Sequence edits in a nanobody facing a helical surface and loop of a LexA family protein

The site considered here poses a mixed chemical problem. Much of it is a greasy surface built from the aromatic and aliphatic side chains of helices, which rewards close packing and penalizes buried polarity. Beside it runs a loop whose exposed backbone can be met by hydrogen bonds, and around the edge sit charged and polar side chains. A binder must therefore cover the greasy part while still satisfying the polar groups next to it. The target is a LexA family protein from Ralstonia syzygii, possibly one domain of it, and the binder is a nanobody of 118 residues.

Target sequence: MNQKSLPLAGERSACPSFTDKQGQYLAFIWAYHLINGRAPAERDMQRFFGVTAPSVHHMVLNLERDGLLRRQAGIARSIELLVDHNCLPVLQPTQTVITSVLRY
Starting nanobody sequence: QVQLVESGGGLVQAGGSLRLSCAASGSTYRMVIAGWYRQAPGKERELVAAIFLVGDFPYYADSVKGRFTISRDNAKNTVYLQMNSLKPEDTAVYYCAAGLYRSRELYWGQGTQVTVSS

Modelled complex:
Amino acid sequence: MNQKSLPLAGERSACPSFTDKQGQYLAFIWAYHLINGRAPAERDMQRFFGVTAPSVHHMVLNLERDGLLRRQAGIARSIELLVDHNCLPVLQPTQTVITSVLRY
Amino acid sequence: QVQLVESGGGLVQAGGSLRLSCAASGSTYRMVIAGWYRQAPGKERELVAAIFLVGDFPYYADSVKGRFTISRDNAKNTVYLQMNSLKPEDTAVYYCAAGLYRSRELYWGQGTQVTVSS
Repeated sequence: MNQKSLPLAGERSACPSFTDKQGQYLAFIWAYHLINGRAPAERDMQRFFGVTAPSVHHMVLNLERDGLLRRQAGIARSIELLVDHNCLPVLQPTQTVITSVLRY
Repeated sequence: QVQLVESGGGLVQAGGSLRLSCAASGSTYRMVIAGWYRQAPGKERELVAAIFLVGDFPYYADSVKGRFTISRDNAKNTVYLQMNSLKPEDTAVYYCAAGLYRSRELYWGQGTQVTVSS
């Protein structure tokens, strides 16, 4: 492949691979930004997913490592998604709330 | 692809209550998040409350926490904003908005006026 002939503007987007769990974080980050006009803080993800701060932070670093988002370390709400919104999965219910509803 | 119709606005004295409704129609199965914004004259439109429709997870601006409650009725495709302990600074046009799965932008209602008198 010639590096100067690489597709540029107008090239079709290809959806990157990511795990189901990664996809849920990406979908949340997108939805949060859409309505709030800014990226979520890691605490917003802790609250939504019901997980610990280290768990969220590890996921954010994993997403960054996999090229699915970029961020500025030490700067709150600096996450920028690198995945086209057309590639994002449907946001799934949190296990606690939906499981309770289904069991009734 | 989604139409949003607000209702329930009006004139109320300070300390009073109002309940806003936002009825959604169209491709409502695509809705991921819905919310209420408000805009007072000369001010920027601001988010008041939002709800992630999966799991009914609410989010509030600091200025309304403890006074306003967002909720929804899935069977009616309707999102509500219960506004209690209203203050004159709550006076604004209130807009319903929805974010749809794989949509780039919010869909907006036409707005409903809320006026809180002293």

Residues were numbered sequentially along each chain as shown, not by an antibody scheme. No measured affinities support what follows: structures and outcomes alike are computed predictions.

On the target, the greasy surface comprised Phe28, Trp30, Ala31, Tyr32, Leu34, Ile35 and Phe48, with Asn36, Asp44 and Arg47 nearby; the loop ran from about His85 to Pro93. In the starting model, binder Phe52 in CDR2 sat among target Phe28, Ala31, Tyr32, Phe48 and Leu91, while binder Arg102 in CDR3 hydrogen-bonded along the loop. Each trial applied its edits to the reference, meaning the best design so far, which at first was the starting nanobody.

Trial 1 combined Phe57 to Tyr in CDR2 with Arg102 to Leu in CDR3. Mutant Phe57 to Tyr, Arg102 to Leu; the predicted target binding was greatly diminished, and the reference stayed as it was. Tyr57 kept the packing on target Arg47 and Phe48 and added a hydrogen bond to Asp44. Leu102 kept only packing on Asn86, losing a backbone hydrogen bond to His85 and side-chain hydrogen bonds to the backbone of Asn86 and Leu88. The likely reason is that leucine cannot hydrogen-bond through its side chain, though the edits were not separated.

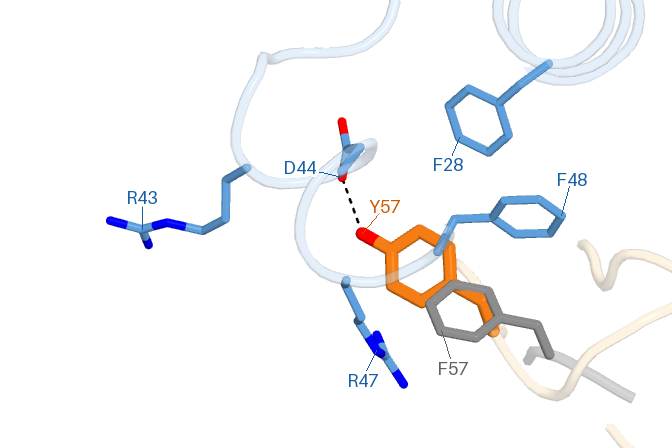
Close-up of Phe57 to Tyr, with the old side chain gray, the new one orange, and target residues Phe28, Arg43, Asp44, Arg47 and Phe48 blue. Each close-up shows one of several predicted models, with close polar atoms joined by dashes; some don't hold up in repeat predictions, and the text doesn't count them.

Trial 2 made three CDR2 edits: Phe52 to Trp, Gly55 to Thr and Tyr59 to His. The combined change was predicted to hurt binding, and it was not carried forward. Trp52 touched the same five target residues as Phe52, Thr55 gained packing on Phe48, and His59 exchanged packing on Asn36 for a hydrogen bond to it. Elsewhere, binder Val54 lost Leu91 and binder Phe57 lost Phe48. Perhaps the larger tryptophan displaced its neighbors, but the trial cannot assign blame.

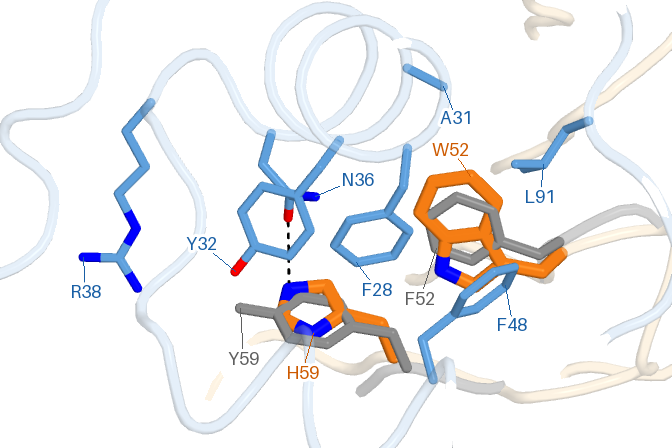
Close-up of Phe52 to Trp and Tyr59 to His, with target residues Phe28, Ala31, Tyr32, Asn36, Arg38, Phe48 and Leu91.

Trial 3 made one edit, Phe52 to His. When His52 was put into the binder, predicted affinity for the target fell by a large margin, so Phe52 stayed in the reference. Phenylalanine had packed against Phe28, Ala31, Tyr32, Phe48 and Leu91 of the target; with histidine, the complex could not be modelled with confidence. Histidine is smaller and more polar, which probably suits such greasy surroundings poorly. Here the edit stood alone, so the predicted loss belongs to it.

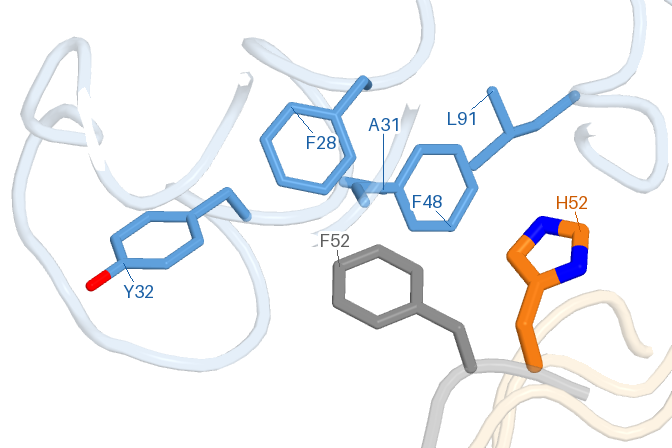
Close-up of Phe52 to His, with target residues Phe28, Ala31, Tyr32, Phe48 and Leu91.

Trial 4 paired two CDR1 edits, Val32 to Glu and Ala34 to Tyr. The interface with the target after these edits was plausibly far less stable, according to the prediction, and the reference was kept. Val32 had packed on target Leu91, and Ala34 had only grazed Ile35. Neither replacement had a reliably placed contact. A negative charge facing leucine is a plausible cause, but the bulk added at position 34 may have mattered as much.

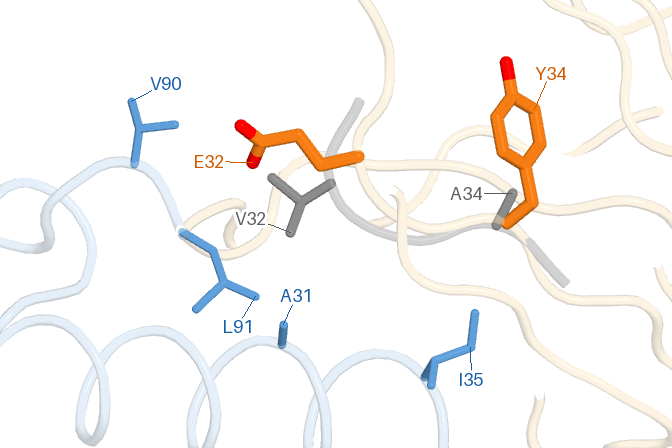
Close-up of Val32 to Glu and Ala34 to Tyr, the variant laid onto the earlier design's pose, with target residues Ala31, Ile35, Val90 and Leu91.

Trial 5 changed Ile33 to Leu in CDR1. My guess, from the computed result, is that Ile33 to Leu weakens binding considerably; isoleucine was retained. Leu33 still packed on target Ile35 and added Ala31, and binder Phe52 gained Ile35. In exchange, binder Val32 lost Leu91 and framework Leu47 lost Asn36. The two side chains are equally greasy but differently branched, so shape may be the issue. The contacts alone do not account for so large a drop.

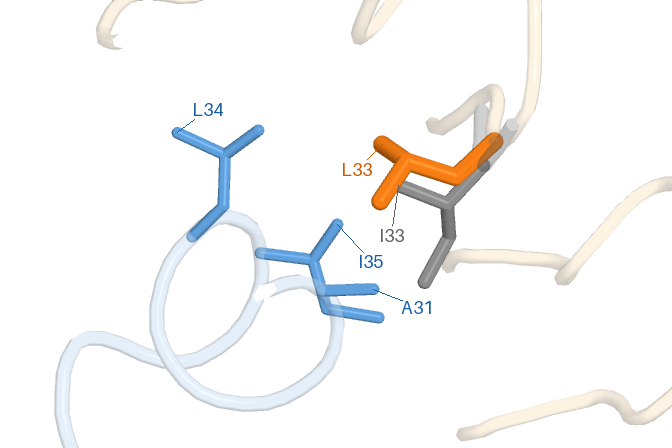
Close-up of Ile33 to Leu, with target residues Ala31, Leu34 and Ile35.

Trial 6 brought together Gly35 to Trp in CDR1, Tyr59 to Thr in CDR2 and Arg102 to Phe in CDR3. Mutant Gly35 to Trp, Tyr59 to Thr, Arg102 to Phe; the predicted target binding was greatly diminished, and none of the edits was kept. Before the change, Gly35 lightly touched target Ile35, Tyr59 packed on Asn36, and Arg102 hydrogen-bonded with His85, Asn86 and Leu88. No dependable pose replaced these contacts. Phenylalanine's lack of a hydrogen-bonding side chain may have contributed, alongside the other two edits.

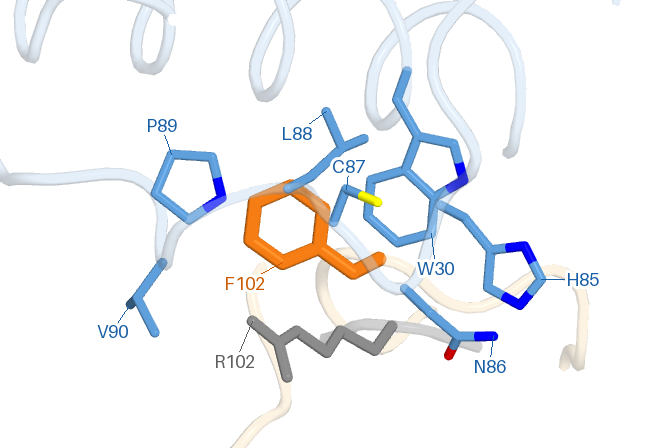
Close-up of Arg102 to Phe, the variant laid onto the earlier design's pose, with target residues Trp30, His85, Asn86, Cys87, Leu88, Pro89 and Val90.

Trial 7 joined Phe52 to Val and Phe57 to Glu in CDR2 with Arg104 to Asn in CDR3. The combined change was predicted to hurt binding badly, leaving the reference untouched. Phe52 had covered its five-residue greasy patch, Phe57 had packed on target Arg47 and Phe48, and Arg104 had packed on His85. The new side chains could not be placed reliably. Valine is much smaller than phenylalanine, so lost coverage at position 52 is one possible reason, not an isolated one.

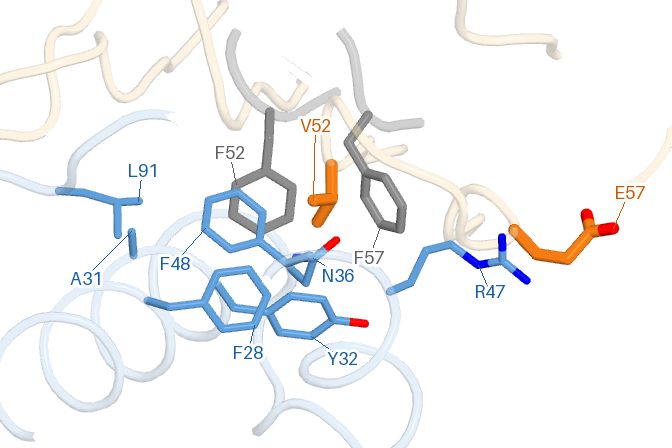
Close-up of Phe52 to Val and Phe57 to Glu, with target residues Phe28, Ala31, Tyr32, Asn36, Arg47, Phe48 and Leu91.

Trial 8 replaced two glycines, Gly55 with Arg in CDR2 and Gly99 with Phe in CDR3. When both were put into the binder, predicted affinity for the target fell sharply, and both glycines stayed. Gly55 had made no steady target contact, and Gly99 had just brushed Leu34. The model offered no trustworthy arrangement for the replacements. Both add a great deal of bulk where there had been none, which may have disturbed the fit.

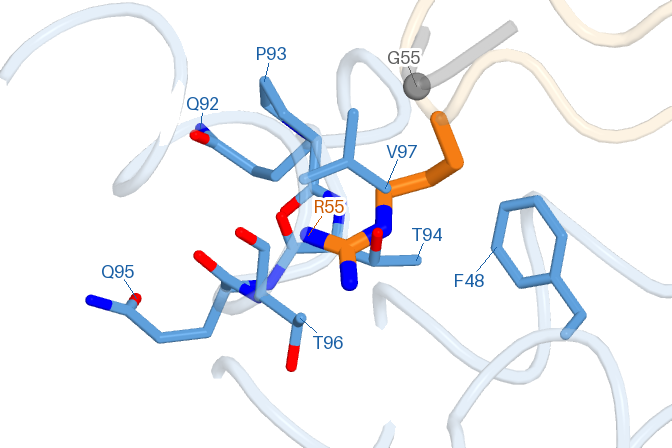
Close-up of Gly55 to Arg, the variant laid onto the earlier design's pose, with target residues Phe48, Gln92, Pro93, Thr94, Gln95, Thr96 and Val97.

Trial 9 made three CDR3 edits: Tyr101 to Phe, Arg104 to Tyr and Glu105 to Phe. The interface with the target after them was, by prediction, plausibly far less stable, and the reference did not change. Tyr101 had packed on target Pro89 and Val90, Arg104 on His85, and Glu105 had made slight contact with Leu34. The modelled pose of the variant was too uncertain to show what replaced them. The added aromatic bulk may have been hard to accommodate, but the edits cannot be ranked.

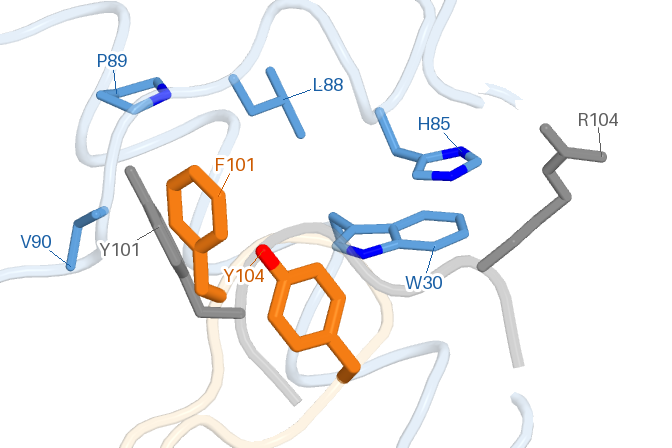
Close-up of Tyr101 to Phe and Arg104 to Tyr, with target residues Trp30, His85, Leu88, Pro89 and Val90.

Trial 10 also edited CDR3: Arg102 to Gln, Ser103 to Val and Arg104 to Pro. My guess, following the prediction, is that this set strengthens binding, and all three edits entered the reference. Gln102 kept the side-chain hydrogen bonds to the backbone of target Asn86 and Leu88, though the backbone bond to His85 was lost. Val103 still made light contact with Trp30 and Leu34, and Pro104 still packed on His85. Binder Tyr101 gained a hydrogen bond to the backbone of Leu88. Apparently neither arginine's charge was essential here; which edit helped is unknown.

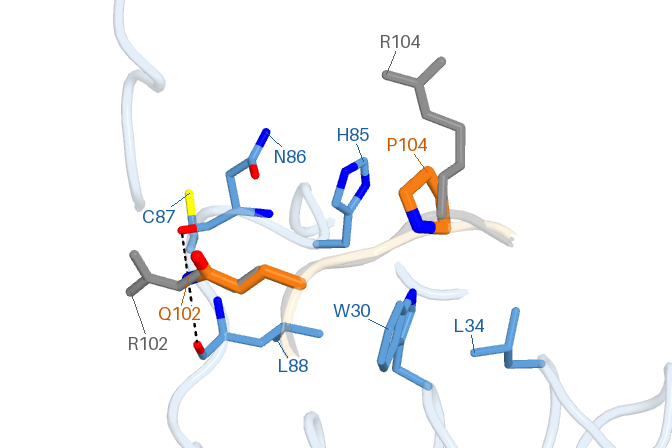
Close-up of Arg102 to Gln and Arg104 to Pro, with target residues Trp30, Leu34, His85, Asn86, Cys87 and Leu88.

Trial 11 combined Ala34 to Trp in CDR1, Tyr59 to Glu in CDR2 and Leu106 to Tyr in CDR3. Mutant Ala34 to Trp, Tyr59 to Glu, Leu106 to Tyr; the predicted target binding was diminished, and the edits were dropped. Glu59 gave up packing on target Tyr32 and Asp44 for packing on Ile35 and a salt bridge with Arg47. Tyr106 still packed on Leu34, while Trp34 found no steady contact. Framework Tyr37 lost its packing on Ile35, although binder Ile33, Phe52 and Gln102 each gained a contact. The contacts do not single out a cause, but the new salt bridge was evidently not enough.

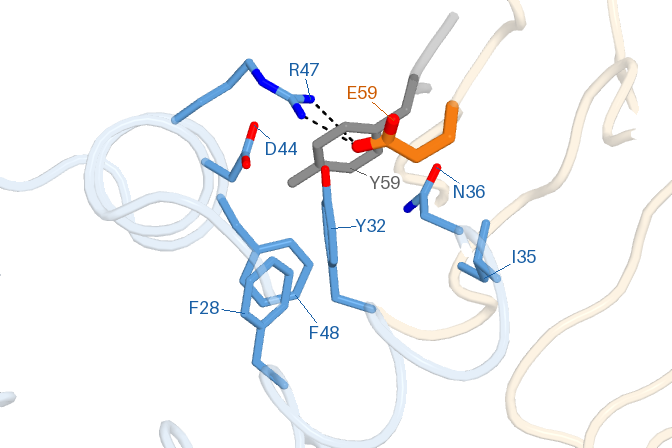
Close-up of Tyr59 to Glu, with target residues Phe28, Tyr32, Ile35, Asn36, Asp44, Arg47 and Phe48.

Trial 12 put tryptophan at two CDR3 positions, Tyr101 to Trp and Leu106 to Trp. The double change was predicted to hurt binding severely, and the reference was retained. Tyr101 had hydrogen-bonded to the backbone of target Leu88 and packed on Pro89 and Val90; Leu106 had packed on Leu34. Neither tryptophan could be positioned with any certainty. Their greater size is the simplest candidate reason, shared between the two edits.

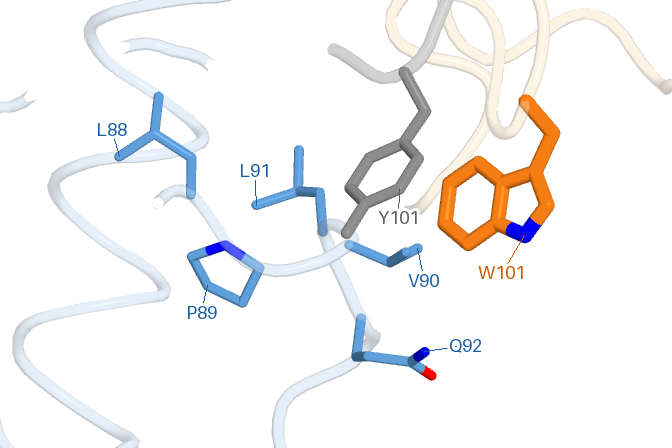
Close-up of Tyr101 to Trp, the variant laid onto the earlier design's pose, with target residues Leu88, Pro89, Val90, Leu91 and Gln92.

Trial 13 made the single CDR2 edit Phe57 to Val. When Val57 was put into the binder, predicted affinity for the target rose, and valine joined the reference. It kept packing on target Phe48 but gave up Arg47. Nearby, binder Pro58 gained a backbone hydrogen bond to Arg47, and binder Tyr59 began packing on it. A smaller greasy side chain may have left these neighbors room to approach the arginine.

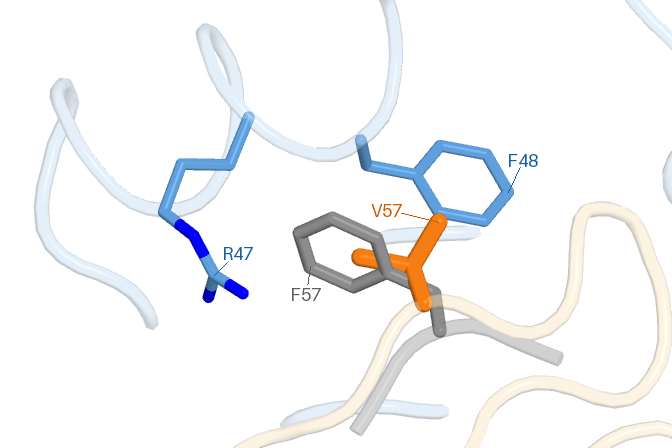
Close-up of Phe57 to Val, with target residues Arg47 and Phe48.

Trial 14 paired Tyr59 to Arg in CDR2 with Tyr101 to Gly in CDR3. The interface with the target after both edits was plausibly far less stable, as predicted, and both tyrosines remained. Tyr59 had packed on target Phe28, Tyr32, Asp44 and Arg47 and hydrogen-bonded to the backbone of Asp44; Tyr101 had packed on Val90. No firm pose emerged for the variant. Glycine has no side chain to pack with, which may explain part of the loss.

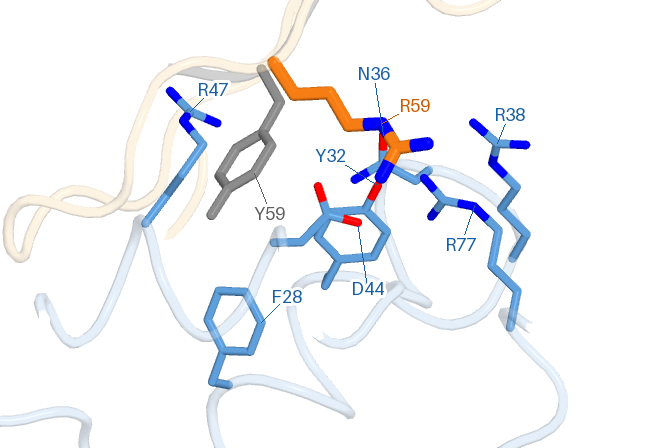
Close-up of Tyr59 to Arg, the variant laid onto the earlier design's pose, with target residues Phe28, Tyr32, Asn36, Arg38, Asp44, Arg47 and Arg77.

Trial 15 combined two CDR2 edits, Gly55 to Asn and Pro58 to Ala. My guess, based on the computed outcome, is that the pair strengthens binding, and both edits were carried forward. Gly55 had lacked steady contact; Asn55 packed on target Phe48 and hydrogen-bonded to its backbone through the new side chain. Ala58 preserved the backbone hydrogen bond to Arg47, and binder Val54 gained packing on Phe48. The new polar contact at position 55 is a plausible source of the gain, though the pair was not split.

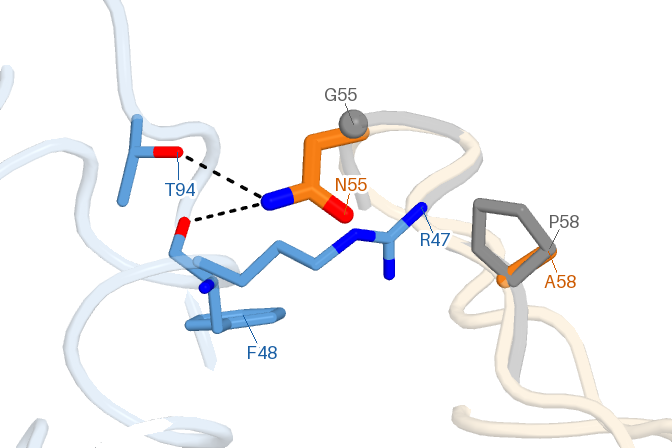
Close-up of Gly55 to Asn and Pro58 to Ala, with target residues Arg47, Phe48 and Thr94.

Trial 16 changed Gln102 to Tyr in CDR3. Mutant Gln102 to Tyr; the predicted target binding was preserved, at about the same level, and glutamine stayed in the reference. Tyr102 lost the side-chain hydrogen bonds to the backbone of target Asn86 and Leu88, but regained a backbone one to His85 and still packed on Asn86. Binder Tyr101 moved its hydrogen bond from the backbone of Leu88 to that of Leu91 and lost Pro89, while binder Val32 gained Ala31. These exchanges probably offset one another.

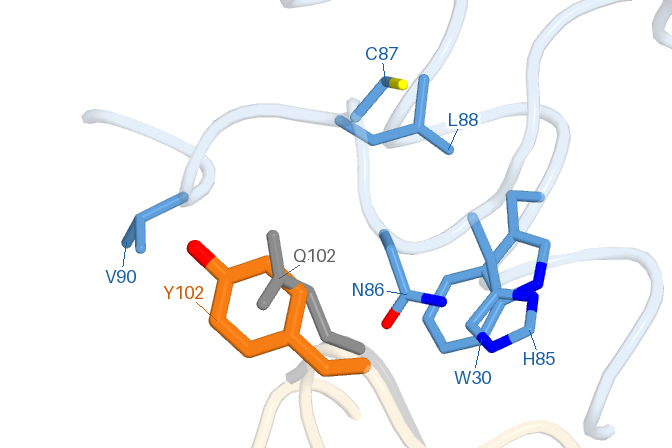
Close-up of Gln102 to Tyr, with target residues Trp30, His85, Asn86, Cys87, Leu88 and Val90.

Trial 17 combined Ala34 to Val in CDR1 with Ala58 to Pro in CDR2. The change was predicted to be roughly neutral for binding, and the reference kept both alanines. Val34 still only skimmed target Ile35, and Pro58 made the same backbone hydrogen bond to Arg47. Since that bond does not depend on the side chain, little change at position 58 is understandable.

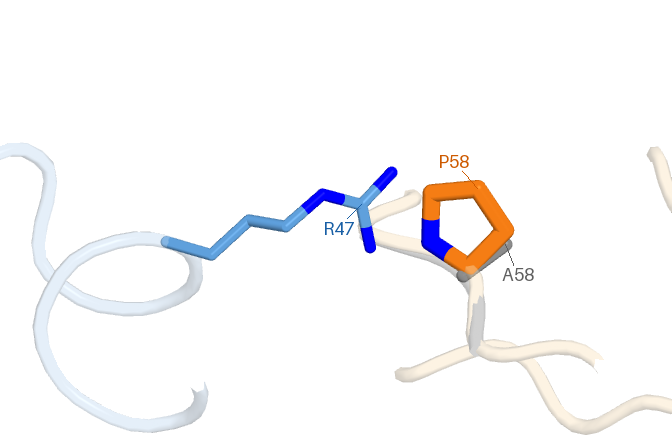
Close-up of Ala58 to Pro, with target residue Arg47.

Trial 18 joined Ala34 to Met in CDR1 with Phe52 to Tyr and Tyr59 to Arg in CDR2. When all three were put into the binder, predicted affinity for the target fell steeply, and the reference stood. Met34 touched Ile35 as lightly as alanine had. Tyr52 lost packing on target Ala31 and Tyr32 but hydrogen-bonded to the backbone of Tyr32. Arg59 hydrogen-bonded to Tyr32 and packed on it and Asn36, but lost Phe28 and Asp44 and lay close to target Arg38 and Arg77. Repulsion between like charges is a reasonable suspect, with the other edits uncontrolled.

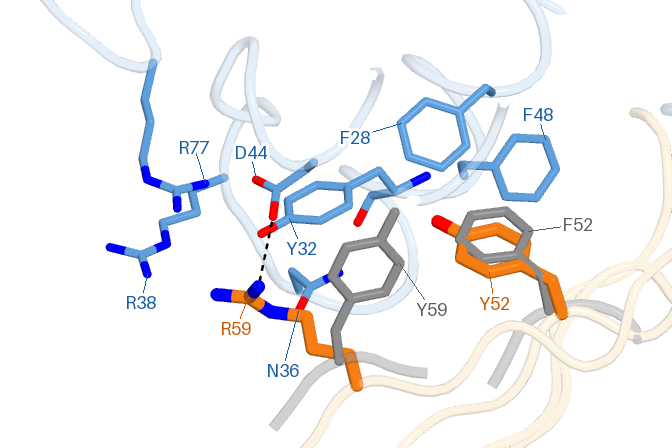
Close-up of Tyr59 to Arg and Phe52 to Tyr, with target residues Phe28, Tyr32, Asn36, Arg38, Asp44, Phe48 and Arg77.

Trial 19 paired Ala58 to Gly in CDR2 with Ala97 to Ser in CDR3. The interface with the target after these edits was, by prediction, plausibly about as stable as before, and neither was adopted. Gly58 retained the backbone hydrogen bond to target Arg47, and Ser97 touched Ile35 as faintly as alanine had. Both are small changes that left the contacts intact, consistent with the result.

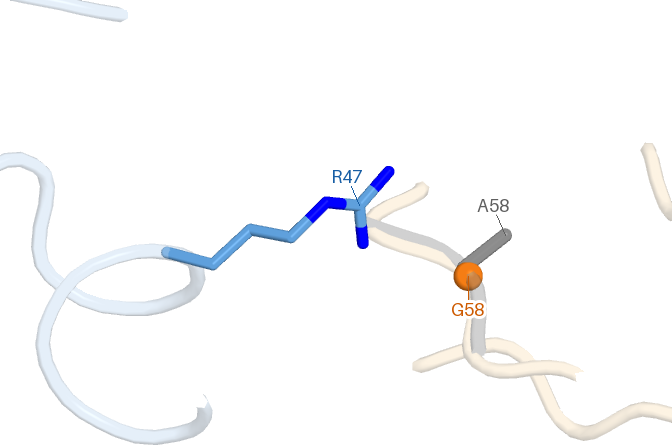
Close-up of Ala58 to Gly, with target residue Arg47.

The best design overall was therefore the reference set in trial 15. It differs from the starting nanobody by Gly55 to Asn, Phe57 to Val, Pro58 to Ala, Arg102 to Gln, Ser103 to Val and Arg104 to Pro, and was predicted to bind far better than the start.

Final nanobody sequence: QVQLVESGGGLVQAGGSLRLSCAASGSTYRMVIAGWYRQAPGKERELVAAIFLVNDVAYYADSVKGRFTISRDNAKNTVYLQMNSLKPEDTAVYYCAAGLYQVPELYWGQGTQVTVSS

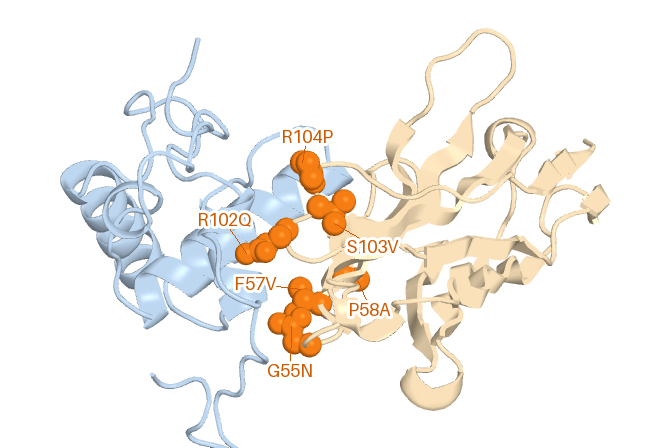
The whole final complex, target pale blue and binder pale orange, with the side chains that differ from the start shown as orange spheres.

What this target wants from a binder can be stated only as what the predictions favor. At the greasy center they favor phenylalanine at position 52: histidine alone was predicted to be far worse, and trials containing tryptophan, valine or tyrosine there also lost ground. Isoleucine at 33 was favored over leucine. At 57, facing target Phe48 and Arg47, a compact greasy valine was favored over phenylalanine, while tyrosine and glutamate appeared only in losing combinations.

Around the edge, the favored design has asparagine at 55, reaching the backbone of Phe48, and tyrosine at 59, near Phe28, Tyr32 and Asp44. Every trial that replaced Tyr59 lost, though never with that edit alone; arginine there looks especially risky near Arg38 and Arg77. Position 58 seems to need only its backbone bond to Arg47, since alanine, proline and glycine all kept it.

Along the loop, a side chain able to hydrogen-bond is favored at 102, where glutamine and tyrosine scored alike and leucine and phenylalanine appeared only in losing sets. Tyrosine at 101 and leucine at 106 were best left alone, and proline at 104 was accepted against His85. Finally, the predictions advise against large side chains where the binder lies close to the target with little contact, as at 34, 35 and 99, although none of those edits was tested by itself.